A minibinder against a PadR-family protein

We start with a helical minibinder of 80 residues, set against a transcription regulator PadR N-terminal domain-containing protein from Micrococcales. The target sequence may be just one domain of that protein. Every structure and effect described here comes from computation, with nothing measured.

The target: MTSIVLGMQDYEFHGALLKDWEAVYRQGLLTFWTFTVIRERGGDVSQIRQWIAESTEGTYNPAEQTLYRQLRRHLDVGLVELRKVPGAGGPPKNEFQLTDSGSALLTQFAQRNIRLFDQPSVRHLLEEGSA

The starting binder: SADQNIANMLYIFGGDSVSKETARALLDLAKEALDKGLSEEEARKAVERIAKKHGISRSKAAVLYLLARQNLQEERAAAQ

A model of the two together, with the target as the first chain:
């Protein structure tokens, strides 16, 4: 733990620190899964939510409003884009799609933060908890 | 750029309470801390000041500052 964290030693701050660390961590993983499910094809917010929930077996299942706000933030910084696609028998619809910048971020994040879980000690741990 | 990518990451991972301005401020602090070798106390005070000014908790500001600092260190190491 860094010196700045140690210098903020009070019980209320330590509880808040854990909570906010977990929130940032979960937001990072939500972004990872969001980008992962739209890597191959774009979708609207309802489709993306469904794909995230299916891919994570319900572990991540944000409300559509929450996911939409996050997608808008990704759009705002150029990690995703809206593209008009043909509607199925109806008018064209807008889909969120991963930009080149978003794809690069996804790849770097996975290589630096997700790949480390692909090792024997972690795999063994997960298998021990299996029942 | 690397700096902008880190600022974007703070903005995205910080959630709804973190504005682009807040993300930039925390990135700029992390840069200053590494470039000038800020003491622990100087960095702590600056994090608290940013948290107060931008209306986010001290703990969230601390987490995001540490994230920015770590990513800057890794980017600088990779560039060596």
């Amino acid at each position: 733990m860094t010196s700045i964290v140690l210098g903020m030693q009070d019980y209320e701050f330590h509880g808040a620190l854990l909570k906010d660390w977990e929130a940032v961590y979960r937001q990072g993983l939500l972004t990872f899964w969001t980008f992962t499910v739209i890597r191959e094809r774009g979708g609207d917010v309802s489709q993306i939510r469904q794909w995230i929930a299916e891919s994570t077996e319900g572990t991540y299942n944000p409300a559509e409003q929450t996911l939409y706000r996050q997608l808008r933030r990704h759009l705002d910084v150029g990690l995703v884009e809206l593209r008009k696609v043909p509607g199925a028998g109806g008018p064209p619809k807008n889909e969120f799609q991963l930009t080149d910048s978003g794809s690069a971020l996804l790849t770097q994040f996975a290589q630096r933060n997700i790949r480390l879980f692909d090792q024997p000690s972690v795999r063994h741990l997960l298998e021990e908890g299996s029942a | 750029s690397a700096d902008q990518n880190i600022a974007n990451m703070l903005y995205i991972f910080g959630g709804d309470s973190v504005s682009k301005e807040t993300a930039r401020a925390l990135l700029d602090l992390a840069k200053e801390a590494l470039d000038k070798g800020l003491s622990e106390e100087e960095a702590r005070k600056a994090v608290e000041r940013i948290a107060k000014k931008h209306g986010i908790s001290r703990s969230k500001a601390a987490v995001l500052y540490l994230l920015a600092r770590q990513n800057l260190q890794e980017e600088r190491a990779a560039a060596q």

The binder's first helix lays Tyr11, Ile12 and Phe13 across a target surface that includes Thr31, Arg73, His74 and Val77, and the following loop hydrogen-bonds through its backbone to the target's Arg73. The fourth helix begins beside the target's Asp20, while farther along, its Glu74 and Glu75 form salt bridges with the target's Arg112. This design is our baseline until a mutant outranks it and takes its place.

The first mutant, Lys60→Leu, is predicted to lower affinity. In the baseline, the binder's Lys60 rests against the target's Asp20 and hydrogen-bonds to it through the backbone. Leucine has the same backbone but no positive charge. The mutant cannot be placed reliably on the target, so the contacts offer no explanation, and we keep the baseline.

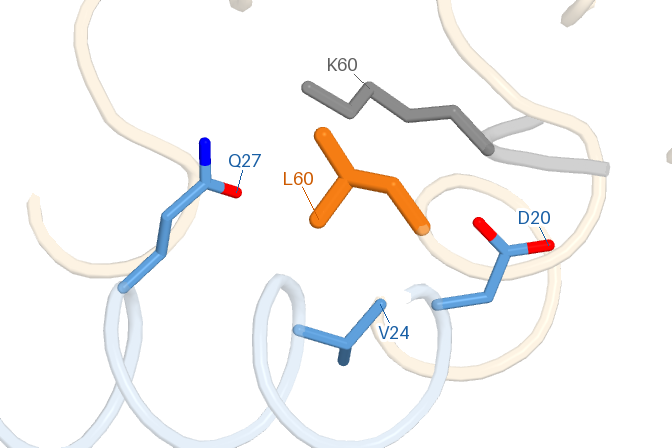
Lys60→Leu beside the target's Asp20, Val24 and Gln27, with the old side chain gray, the new one orange and target residues blue. The close-ups each come from a single predicted structure, whose polar contacts are dashed; the discussion ignores those that don't recur across predictions.

Glu74→Leu is likely a large improvement in predicted binding. The binder gives up a salt bridge to the target's Arg112, and leucine lies against that arginine instead. Arginine has a hydrocarbon stem beneath its charged tip, and covering it may be worth more than an exposed ion pair, especially with the binder's Glu75 still supplying a charge partner. Glu75 also gains a hydrogen bond to the target's Gln108, and the binder's Lys20 reaches the target's Val77, though Ser59 loses its bond to the backbone of the target's Ala16. This becomes the baseline.

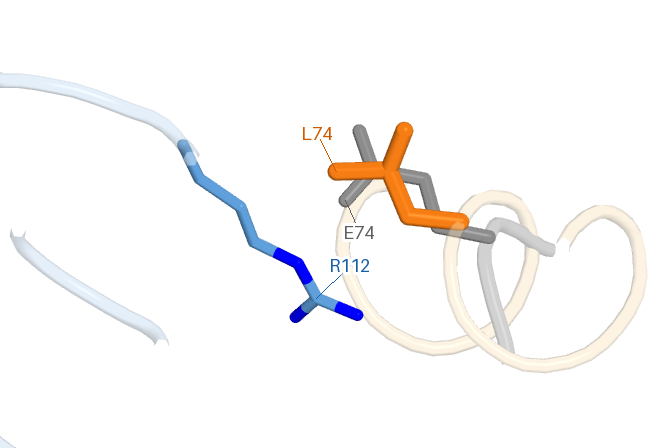
Glu74→Leu beside the target's Arg112.

Next we assess Gly15→Val, Ser59→Gly and Val63→Ile together, and predicted binding is far weaker than the baseline's. The binder's Gly15 makes a backbone hydrogen bond to the target's Arg73, Ser59 hydrogen-bonds to the target's Asp20, and Val63 nestles against the target's Asp20, Trp21 and Val24. The mutant has no dependable placement. A stiffer loop, a missing hydroxyl or extra bulk could each be responsible.

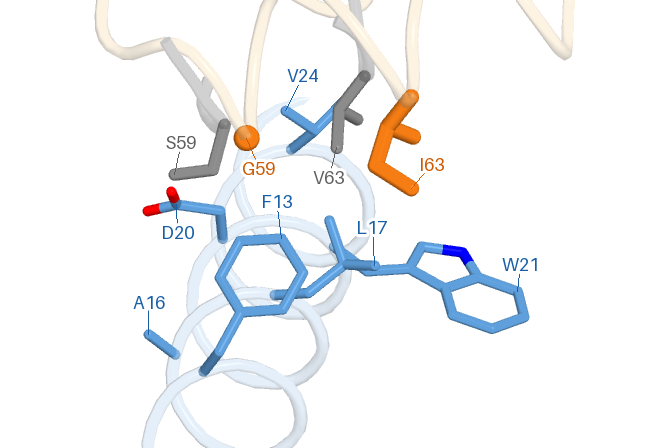
Val63→Ile and Ser59→Gly with the target's Phe13, Ala16, Leu17, Asp20, Trp21 and Val24.

The Ile12→Leu mutant comes out as affinity-lowering in the prediction. The binder's isoleucine touches the target's Thr31, Arg73, His74, Val77 and Leu79, whereas leucine keeps only Arg73 and His74. The two side chains are equal in size and both hydrophobic, which suggests that this site reads shape, preferring a branch close to the backbone. Isoleucine stays.

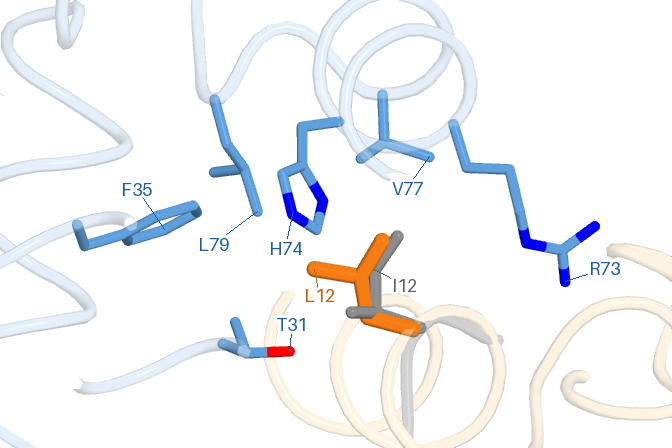
Ile12→Leu among the target's Thr31, Phe35, Arg73, His74, Val77 and Leu79.

Ile12→Leu combined with Ser59→Thr is likely a setback for predicted binding. Leucine reaches the target's Leu79 this time but still misses Thr31 and Val77. Threonine does what serine does, hydrogen-bonding to the target's Asp20 and lying against its Phe13, Ala16 and Leu17. Since leucine alone already ranks lower, it could account for the result, and threonine brings no evident rescue.

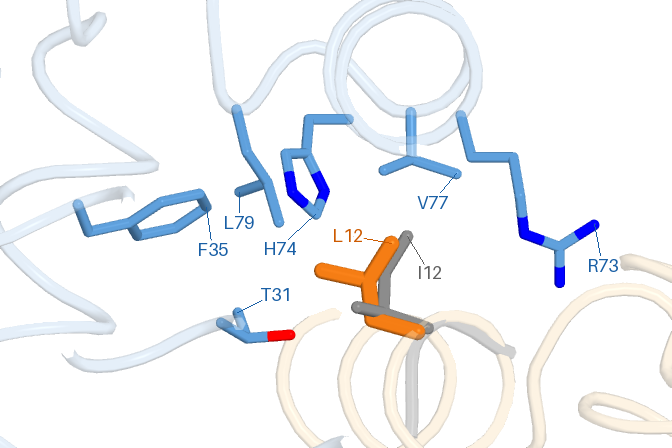
Ile12→Leu in the double mutant, with the target's Thr31, Arg73, His74, Val77 and Leu79.

For Ile12→Arg, the computed binding is far weaker than that of the baseline. The close hydrophobic fit of isoleucine gives way to a complex too uncertain to read. A long, positive side chain is presumably a poor guest in a largely nonpolar site bordered by the target's own Arg73.

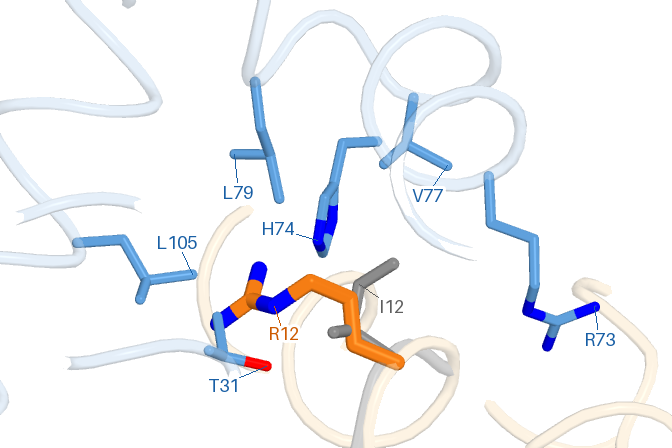
Ile12→Arg laid onto the earlier design's pose, near the target's Thr31, Arg73, His74, Val77 and Leu79.

Glu75→Pro is predicted to be strongly affinity-lowering. The binder's glutamate hydrogen-bonds to the target's Gln108 and pairs with its Arg112, while proline makes no lasting contact. Proline also lacks the backbone amide hydrogen that a helix uses, so it may disturb the neighboring Leu74 as well as removing the charge.

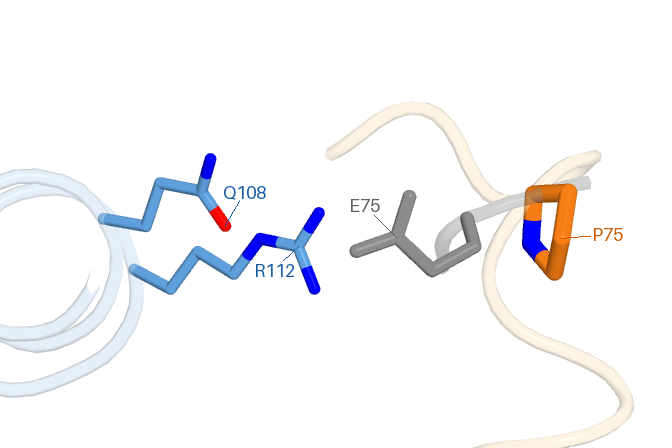
Glu75→Pro beside the target's Gln108 and Arg112.

Gly15→Phe is likely a large setback in computed affinity. Glycine's backbone bond to the target's Arg73 can no longer be traced, because the mutant finds no convincing position. Glycine permits backbone angles that other residues resist, and this loop may need that freedom or simply lack room. Either reading also fits the earlier mutant containing valine here.

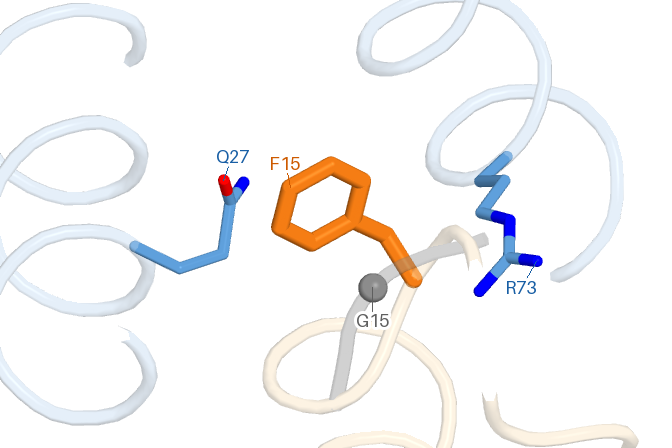
Gly15→Phe near the target's Gln27 and Arg73.

When Lys52→Glu and Leu74→Glu are assessed together, the expected binding is far weaker than the baseline's. Binder position 52 makes no stable target contact with either side chain. Position 74 returns to its salt bridge with the target's Arg112, and the binder's Lys20 lets go of the target's Val77. This reverses the earlier gain and agrees with a preference for leucine at 74, though Glu52 may contribute.

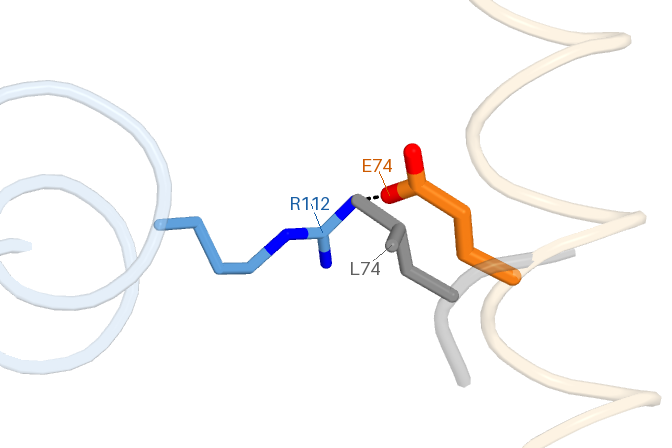
Leu74→Glu beside the target's Arg112.

The mutant carrying Tyr11→Trp, Arg58→Val and Asn71→Tyr is predicted to lower affinity sharply. In the baseline, the binder's Tyr11 lies against the target's Arg73 and Val77 and hydrogen-bonds to its Asp76. Arg58 leans on the target's Phe13, and Asn71 hydrogen-bonds to its Arg112. With all three replaced, the binding arrangement is uncertain and we cannot assign blame.

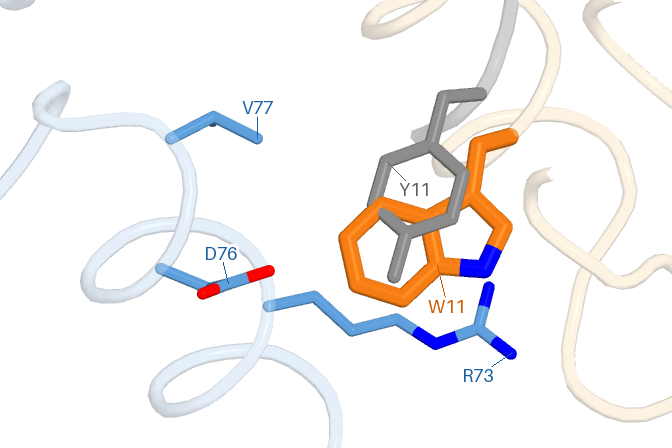
Tyr11→Trp with the target's Arg73, Asp76 and Val77.

Asn5→Leu together with Lys60→Leu is likely an improvement in predicted binding. Asparagine at binder position 5 has no stable contact, whereas leucine meets the target's Leu105, adding hydrophobic surface to the interface. Leu60 keeps both the backbone bond and the close contact that lysine has with the target's Asp20. Recall that Lys60→Leu alone ranks lower in the starting design, so its effect may depend on context. Leu5 is a plausible source of the gain, but it is never tested alone. Both substitutions enter the baseline.

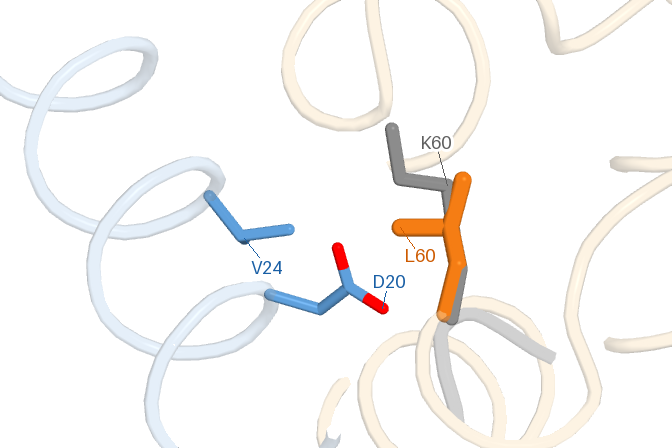
Lys60→Leu in the double mutant, beside the target's Asp20 and Val24.

With Lys20→Met and Leu67→Ile, modelled binding is far weaker than that of the baseline. Methionine still touches the target's Val77 but cannot make lysine's salt bridge to Asp76, and the binder's Tyr11 loses its hydrogen bond to that same aspartate. Position 67 moves from grazing the target's Val24 to contacting its Trp21, the binder's Met9 finds the target's Leu105, and Ser59 loosens against the target's Asp20. Perhaps the added nonpolar contacts cannot repay leaving Asp76 without these partners, though the two substitutions are not separated.

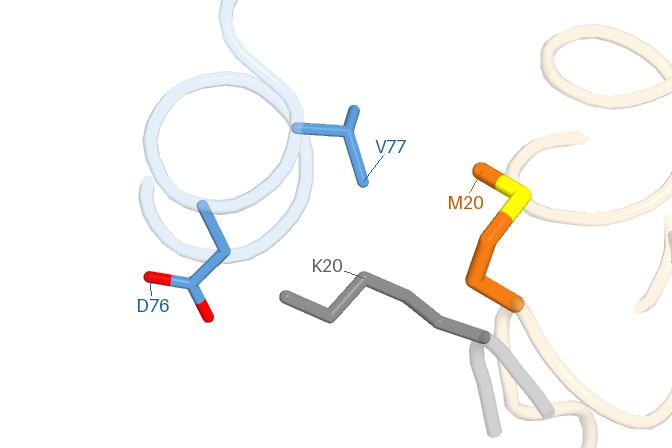
Lys20→Met beside the target's Asp76 and Val77.

The Ile12→Glu, Glu75→Gln mutant is computed to be strongly affinity-lowering. It puts a charge where the binder's isoleucine fits against the target's Thr31, His74 and Leu79, and removes the charge that pairs with the target's Arg112. No trustworthy complex emerges. Either change could hurt, although trouble at position 12 would match the arginine result.

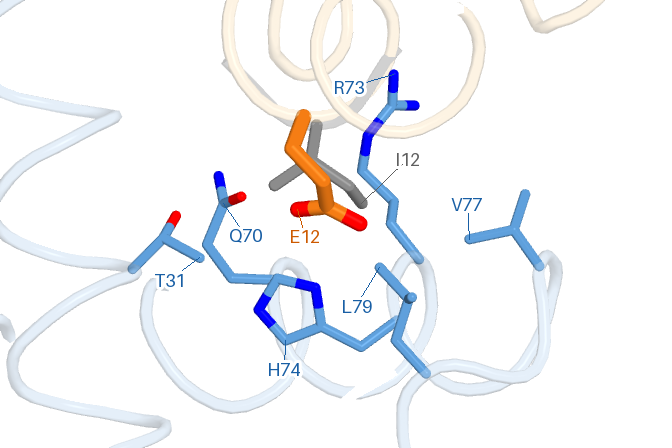
Ile12→Glu laid onto the earlier design's pose, near the target's Thr31, Arg73, His74, Val77 and Leu79.

Tyr11→Phe with Lys20→Gln is likely a major setback for predicted affinity. The binder's tyrosine hydroxyl and lysine charge, its partners for the target's Asp76, disappear together, and the mutant cannot be positioned with confidence. We cannot divide the effect between them, but again the evidence suggests that this aspartate needs polar partners.

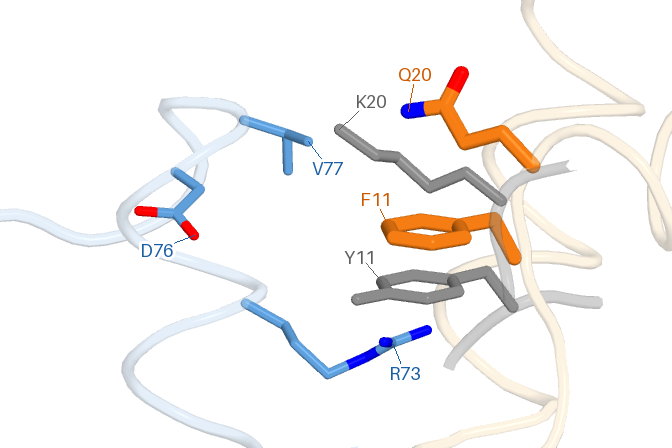
Tyr11→Phe and Lys20→Gln with the target's Arg73, Asp76 and Val77.

Assessing Leu60→Gly, Ala62→Ile and Glu75→Asn, we find predicted binding far below the baseline's. The binder's Leu60 sits against the target's Asp20, Ala62 just brushes its Leu17, and Glu75 engages its Gln108 and Arg112. The mutant's placement is unresolved. Glycine may loosen the helix, isoleucine may crowd its surroundings, and asparagine cannot form the salt bridge, but none is tested separately.

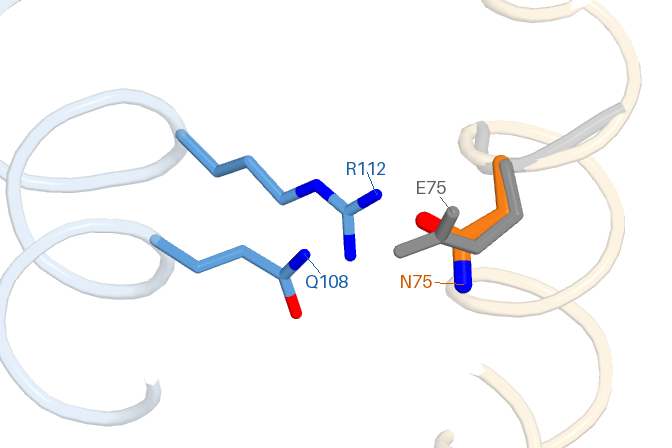
Glu75→Asn laid onto the earlier design's pose, beside the target's Gln108 and Arg112.

The mutant with Leu27→Phe, Ala43→Ile and Ala78→Glu is predicted to enhance affinity. Binder positions 27 and 43 have no consistent target contact before or after, so any effect of theirs is probably through the fold. Glu78 makes a salt bridge to the target's Arg112 that alanine cannot. Meanwhile the binder's Glu75 loses its bond to the target's Gln108 and its close fit against Arg112, and Ser59 lies less closely against the target's Asp20. The new bridge is an appealing explanation, but the credit belongs to the set, and all three join the baseline.

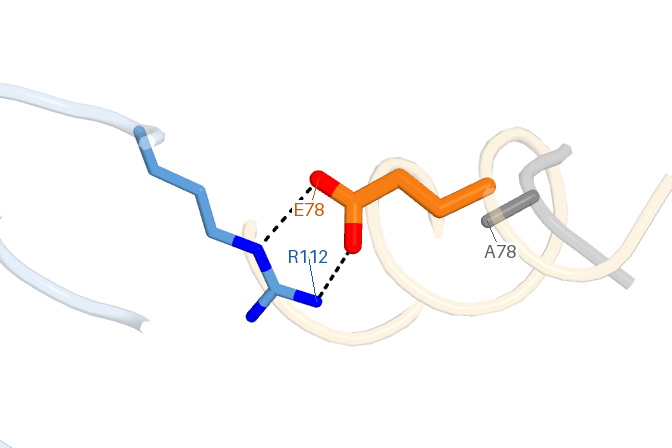
Ala78→Glu beside the target's Arg112.

Ile12→Arg, Leu60→Phe and Leu74→Tyr together are likely a large setback in predicted binding. They replace the binder's hydrophobic contacts around the target's His74, Asp20 and Arg112, respectively, and leave no credible bound arrangement. Arginine at 12 is already very damaging alone, so we learn little about the two aromatic residues.

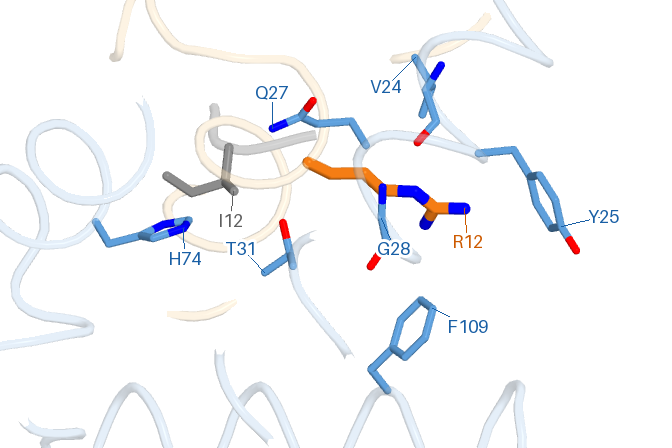
Ile12→Arg laid onto the earlier design's pose, with target residues including Val24, Gly28, Thr31, His74 and Phe109.

The best design overall therefore carries Asn5→Leu, Leu27→Phe, Ala43→Ile, Lys60→Leu, Glu74→Leu and Ala78→Glu. It is predicted to bind far better than the starting design, with a confidently modelled interface.

Its sequence: SADQLIANMLYIFGGDSVSKETARALFDLAKEALDKGLSEEEIRKAVERIAKKHGISRSLAAVLYLLARQNLQLERAEAQ

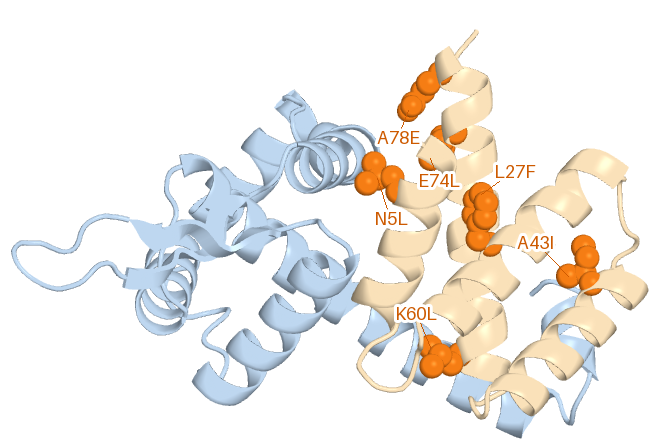
The whole final complex, with the target pale blue, the binder pale orange and side chains that differ from the start as orange spheres.

What does this target want from a binder? The predictions favor isoleucine at binder position 12, in the site formed by the target's Thr31, Arg73, His74, Val77 and Leu79, and glycine at 15, where the loop backbone meets Arg73. They favor the binder's Tyr11 and Lys20 as polar partners for the target's Asp76, and a small hydroxyl side chain at 59 for its Asp20, though that evidence comes from combined substitutions. The binder's Phe13 and Val63 supply further hydrophobic contact, and Leu5 adds an edge against the target's Ala104 and Leu105. At the target's Arg112, the favored arrangement is leucine at binder position 74 with glutamate nearby, at 78 in the best design. The predictions argue against charge or even leucine at 12, bulk at 15, glutamate at 74, proline at 75, and stripping Asp76 of its partners.